# Nanobody design against FtsJ

The target is cell division protein FtsJ from Paenibacillaceae.

Target sequence: MTNTENKPKIHLYMDDWRPCPEGFALARTGEECLTLLRDCEVGILSLDHEMGPDEPSGSEVAARIVANGTFPKEIYLHTSSEYGRRSMYEILYAGKPEHVILHRDSMPEDVRRRAAAEQSQS

Starting nanobody, numbered sequentially along its chain: EVQLQASGGGLVQAGGSLRLSCAASGSVSSILAMAWYRQSPGKERELVAKSAGIFKNYADSVKGRFTISNDAAKNTVDLQMNSLKPEDTAVYYCNAVKLYRSGGDLLVSNVWGQGTQVTVSS

Structure prediction before any mutation:
């Protein structure tokens, strides 16, 4: 039995190899990312597309977010793959509610600093 | 492949109601979202309402008057149009956004139904 009334509030970074930004929880796989989206209140989610061999790509994770309805408040895409960026964006855009903010690009530095400051204050 | 069949259009007096229905057939499990668009003569096709998972989005001009609903068991999406106005006169199109794979890539494409005329008089 899950208690959802007091879900942890986090920022989430999904990447199979890059260092996690300060103030973010890390998901090294798509399944970890989806679990955290289900079990936590996620403010910022930053997604990569390339997740390594035999792992769901960021596009597959995006499709699962839409299917499950487990959106964060705000989404950034930090992939260097133009295909991956377009694919994730198009999937998320098609499925997102109006209040979810979707960006095509990676987090700007000021956003990362604000997220780090927010978590250190809580 | 996904095929879309739209129905329910017609002539109605201002203040009246119509219900449009869109039935999807074929590989319907690949559908990410379904929507209704409309196009008036001399204007671009515009989004009227979209259903993706549990989320529904509406154009500002129809909020409070139109309701999109879906029946997953029948693979249908309906548009209930109440308090119709002459400016709602248009050809209405059902749209589905579907996922597909090509060479290991996860891609998005749009499928369109044939238009159905809605005419709102005086």
């Amino acid at each position: 039995m899950t208690n959802t009334e007091n879900k942890p509030k986090i920022h989430l970074y999904m990447d199979d190899w890059r260092p996690c930004p300060e103030g973010f929880a890390l998901a090294r796989t798509g399944e970890e990312c989806l679990t955290l989206l289900r079990d936590c209140e996620v403010g910022i989610l930053s997604l990569d597309h390339e997740m390594g061999p035999d792992e769901p790509s960021g596009s597959e994770v995006a499709a699962r977010i839409v299917a499950n309805g487990t959106f964060p408040k705000e989404i950034y895409l930090h992939t260097s793959s133009e295909y991956g960026r377009r694919s994730m964006y198009e999937i998320l855009y098609a499925g997102k509610p109006e209040h979810v903010i979707l960006h095509r690009d990676s987090m700007p530095e000021d956003v990362r600093r604000r997220a780090a400051a927010e978590q250190s204050q809580s | 492949e996904v095929q879309l069949q739209a129905s329910g259009g017609g002539l109605v007096q201002a203040g009246g109601s119509l219900r449009l229905s869109c039935a999807a057939s074929g590989s319907v499990s690949s559908i990410l979202a379904m929507a209704w668009y409309r196009q008036s003569p001399g204007k671009e096709r515009e989004l009227v309402a979209k259903s993706a998972g549990i989320f529904k989005n509406y154009a500002d001009s129809v909020k409070g008057r139109f309701t999109i609903s879906n029946d997953a068991a029948k693979n249908t999406v309906d548009l209930q149009m109440n308090s119709l106005k002459p400016e709602d006169t248009a050809v209405y199109y059902c749209n589905a956004v579907k996922l597909y794979r090509s060479g290991g890539d996860l891609l998005v494409s749009n499928v369109w139904g044939q238009g159905t005329q809605v005419t709102v008089s005086s």

All structures here are predictions, and every effect on binding is judged from those models rather than measured.

## CDR2 and the neighboring loops

What happens when the nanobody takes the swap A to Y at position 52, in CDR2?

Result: Predicted binding is greatly reduced, so the starting sequence remains the template, the best design so far on which each new one is built. Binder A52 rests against target G95, whereas the tyrosine design has no reliable bound position. Glycine lets a partner approach closely, which probably leaves too little room for an aromatic ring.

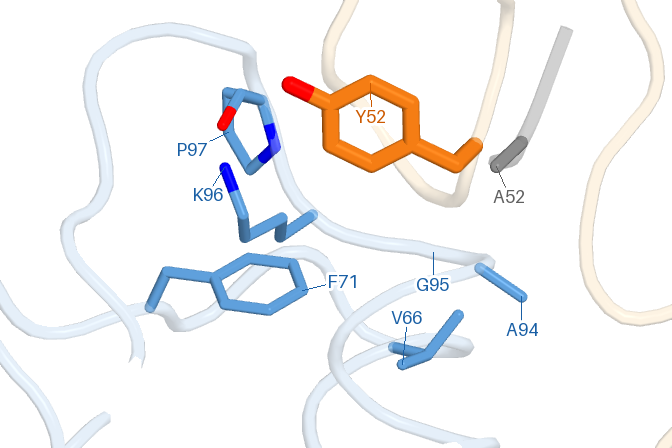
A to Y at position 52 near target V66, F71 and A94 to P97, with the old side chain gray, the new one orange and target residues blue. Here and below, any dashes link polar atoms that lie close in one sampled model; a bond that most other predictions lack is treated as absent in the text.

How does a design fare with L to I at position 32 in CDR1, N to Y at position 57 in CDR2, and L to D at position 99 in CDR3?

Result: It ranks far worse. In the template, binder L32 touches target V66 and I91, binder L99 also meets I91, and binder N57 hydrogen-bonds to the backbone of target K96. The new complex is too uncertain to read. Placing a charge against I91 could be costly, but no swap can be blamed individually.

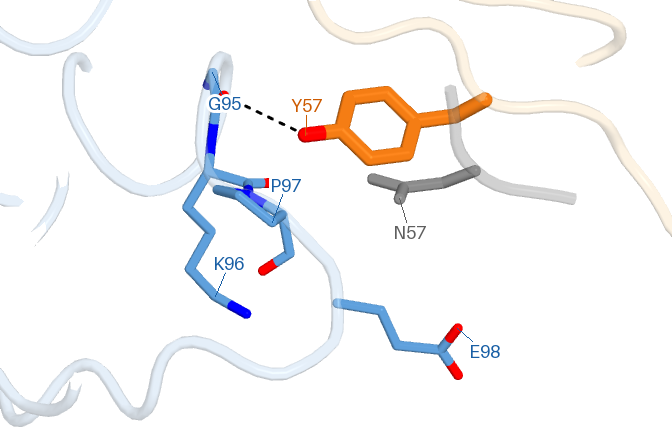
N to Y at position 57, with target G95, K96, P97 and E98.

Does D to H at position 105, in CDR3, make a difference?

Result: Predicted binding is unchanged, and the template keeps aspartate. Both side chains lie against target Y83, suggesting that this contact does not need a negative charge.

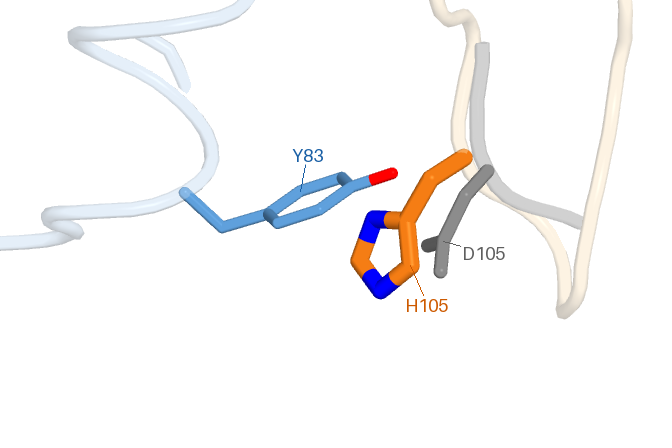
D to H at position 105, beside target Y83.

What about F to Y at position 55, in CDR2?

Result: The design ranks about the same and is not kept. Either ring contacts target G69, F71 and P97, all in loops. Tyrosine adds a hydrogen bond to the G69 backbone, while the backbone of binder L106 loses its bond to target Y83. The gain and loss may offset each other.

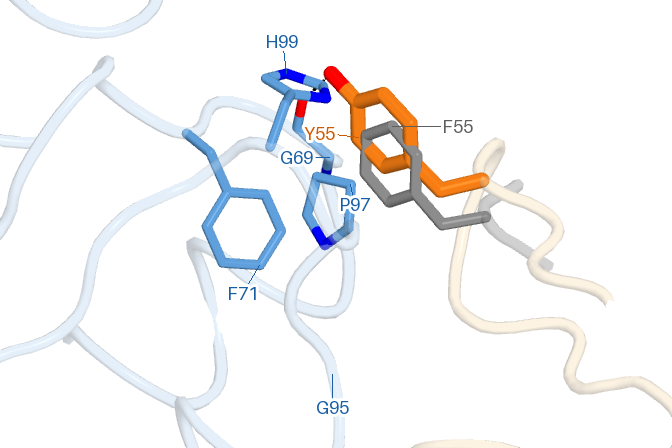
F to Y at position 55, near target G69, F71 and P97.

## The target helices and their flanking loops

What follows from A to V at position 33 in CDR1, together with R to A at position 101 and L to I at position 106 in CDR3?

Result: Predicted binding holds level, so the template stays. Binder V33 meets target A94 more fully than alanine does, but the salt bridge from binder R101 to target E60 disappears. Binder I106 retains leucine's packing against target S59, E60 and I91, without the backbone bond to Y83. Other contacts shift too, so the tie may hide opposing effects.

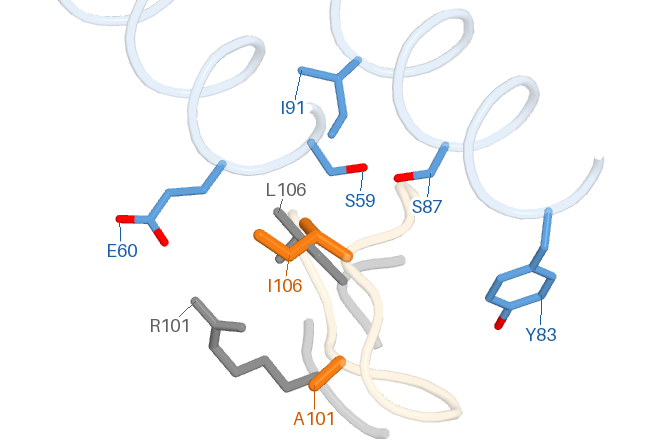
L to I at position 106 and R to A at position 101, with target S59, E60, Y83, S87 and I91.

What does A to P at position 33 do?

Result: Predicted binding is sharply reduced. The binder's alanine only grazes target A94, and with proline the model finds no dependable arrangement. Proline restricts the backbone and lacks an amide hydrogen, so it may distort the end of CDR1.

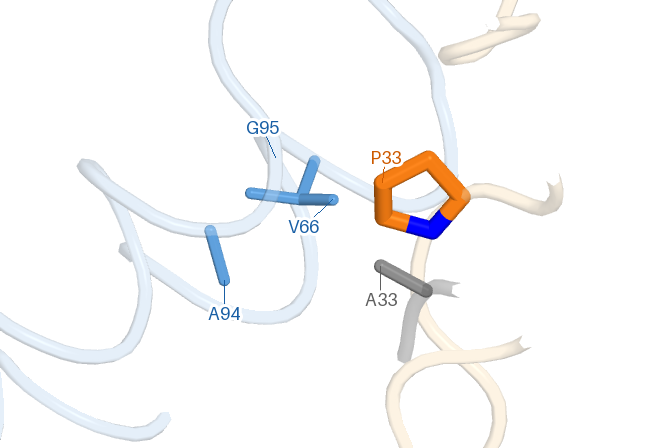
A to P at position 33, near target V66, A94 and G95.

How does the template respond to L to N at position 32 in CDR1, plus R to D at position 101 and V to T at position 108 in CDR3?

Result: This design ranks far worse, and its placement on the target is uncertain. Binder L32 and V108 both cover target I91 in the template, and both become more polar. Aspartate at binder position 101 also turns attraction to target E60 into potential repulsion. Any of these could contribute.

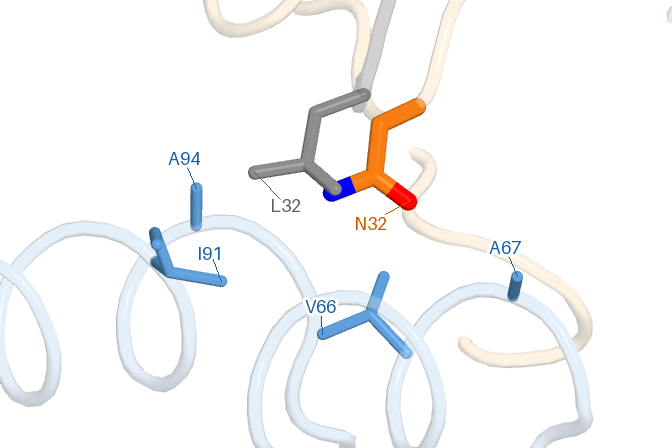
L to N at position 32, overlaid on the template's pose, with target V66, A67, I91 and A94.

What comes of F to N at position 55 in CDR2, with L to S at position 107 and V to I at position 108 in CDR3?

Result: Predicted binding is improved, and all three swaps enter the template. Binder N55 still touches target P97 but gives up the ring's contacts with G69 and F71. Binder S107 loses leucine's packing against target Y83, while binder I108 meets target E90 and I91 as valine does. Isoleucine may fill that space better, but the contacts do not explain the gain, and no swap is tested alone.

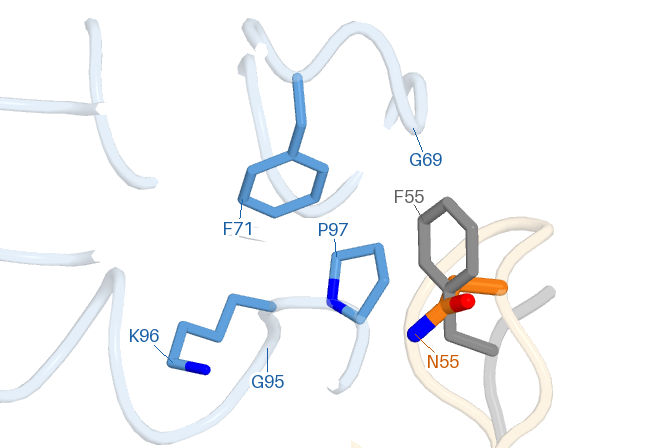
F to N at position 55, with target G69, F71 and G95 to P97.

## The margins of CDR1 and CDR2

Does V to T at position 28, in CDR1, change the ranking?

Result: The design ranks about level with the template, which keeps valine. Neither residue makes lasting contact with the target, so the added hydroxyl probably has no partner there.

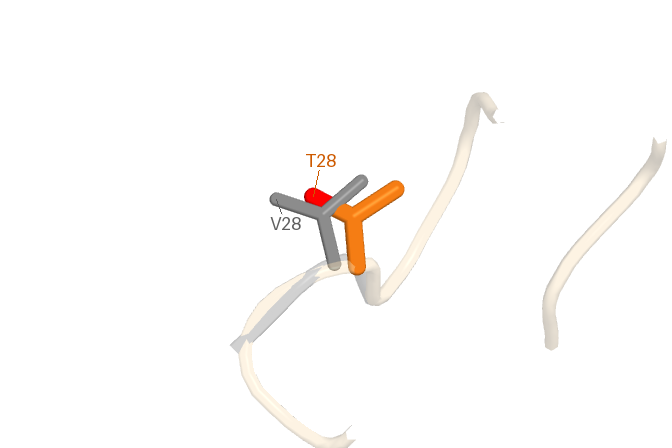
V to T at position 28, with no target residue close enough to draw.

And Y to E at position 58, in CDR2?

Result: Predicted binding is essentially unchanged, and tyrosine stays. Both residues merely brush target E98, so the new negative charge is presumably too distant or too exposed to water to repel it much.

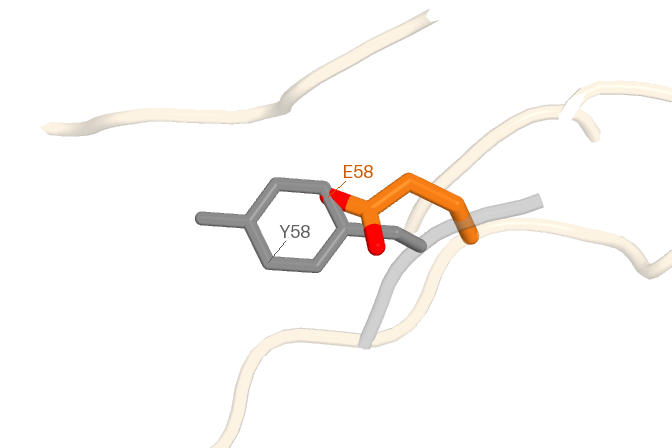
Y to E at position 58, with no target residue within drawing range.

## Around target A94 and A67

What does A to V at position 33 do as a single swap?

Result: The design ranks better and becomes the template. Valine settles against target A94, which alanine scarcely reaches, so its extra methyl groups plausibly fill a small gap. Binder N55 gains packing and a hydrogen bond at the backbone of target G69, and binder K50 takes over from binder N57 in bonding to the target K96 backbone. The earlier tie involving this swap may reflect its companion swaps or the different template.

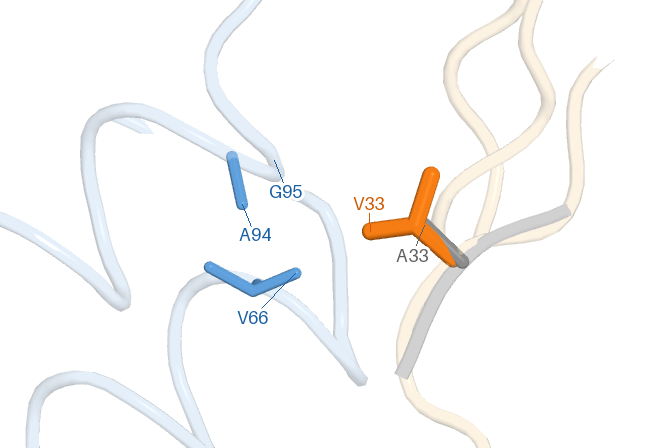
A to V at position 33, with target V66, A94 and G95.

What is the effect of G to S at position 53, in CDR2?

Result: Predicted binding is improved, and serine is carried forward. Glycine only skims target V66 and A67, whereas serine sits against A67 and hydrogen-bonds to its backbone. Backbone carbonyls near a helix end are often available, which may suit a small polar residue. Elsewhere, the bond to target K96 returns to binder N57, binder N55 loses its packing against target G69, and binder L106 loses its bond to target Y83.

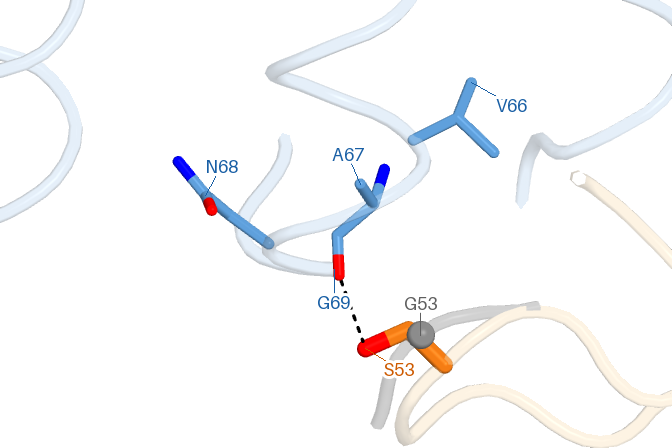
G to S at position 53, beside target V66, A67, N68 and G69.

## CDR3 and CDR2 along the helices

How does CDR3 respond to R to N at position 101, D to L at position 105, and L to N at position 106?

Result: Predicted binding is reduced, so the template stands. The salt bridge to target E60 goes, as does the hydrogen bond from binder D105 to target H49. Binder L105 lies against target Y83 and S87. Binder N106 bonds to target S59 but no longer covers E60 or I91. The new contacts seem not to repay the losses, though each swap's share is unknown.

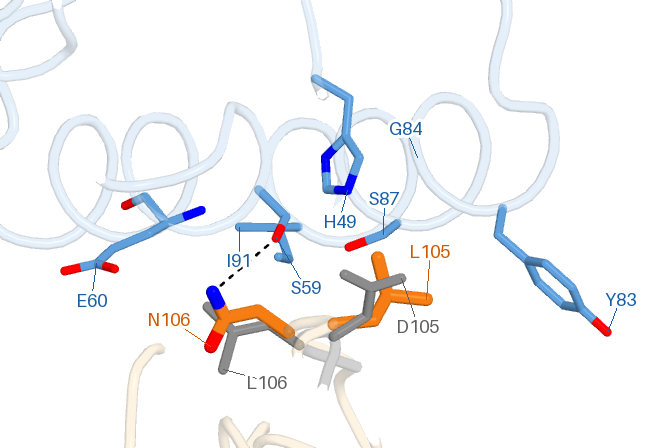
L to N at position 106 and D to L at position 105, with target H49, S59, E60, Y83, S87 and I91.

What happens with S to F at position 53, in CDR2?

Result: The design ranks far worse. Phenylalanine touches target A67 and N68, but its ring cannot supply serine's hydrogen bond. Binder I54 and N55 also lose their contacts with target G69, suggesting that the bulk displaces this stretch of CDR2.

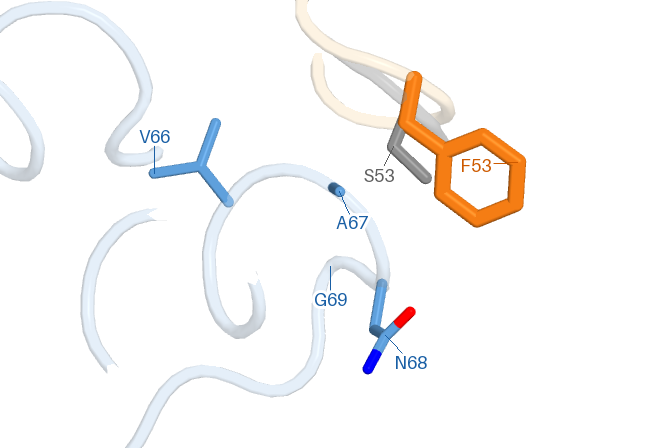
S to F at position 53, beside target V66, A67, N68 and G69.

How does I to K at position 108, in CDR3, compare?

Result: Predicted binding is reduced, and isoleucine stays. Lysine touches target E90 without forming a salt bridge and loses contact with target I91. Binder L99 also comes away from target A63. Nonpolar packing appears more useful here than a complementary charge.

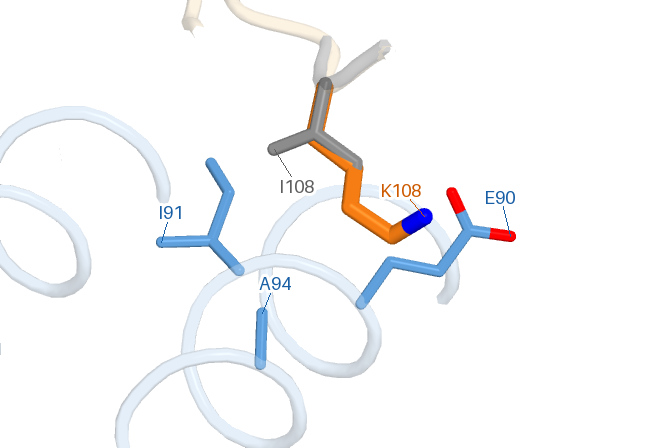
I to K at position 108, with target E90, I91 and A94.

## The whole interface

The best design ranks far better than the start and has a confidently predicted interface. It carries A to V at position 33, G to S at position 53, F to N at position 55, L to S at position 107, and V to I at position 108.

Final sequence: EVQLQASGGGLVQAGGSLRLSCAASGSVSSILVMAWYRQSPGKERELVAKSASINKNYADSVKGRFTISNDAAKNTVDLQMNSLKPEDTAVYYCNAVKLYRSGGDLSISNVWGQGTQVTVSS

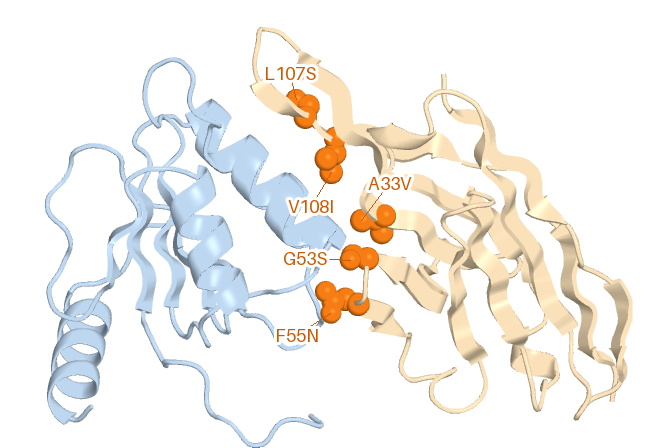
The final complex, with the target pale blue, the binder pale orange and side chains that differ from the start as orange spheres.

What does this target want from a binder?

The predictions favor nonpolar side chains against its helices. Binder L32 meets target V66, binder V33 meets target A94, and binder L99, L106 and I108 gather around target I91.

In CDR2, they favor compact residues and hydrogen bonds to the target backbone. Binder A52 fits against target G95, while binder K50, S53, N55 and N57 bond to target A94, A67, G69 and K96, respectively.

The favored design also keeps salt bridges from binder R101 and K63 to target E60 and E98, and hydrogen bonds from binder D105 and S107 to target H49 and Y83. Their separate value is not established, whereas the gains from binder V33 and S53 come from single swaps.

The predictions argue against large rings at binder positions 52 and 53, proline at 33 and lysine at 108. With less certainty, because the swaps come in groups, they also disfavor polar or charged replacements for the leucines at 32, 99 and 106, and a negative charge at 101.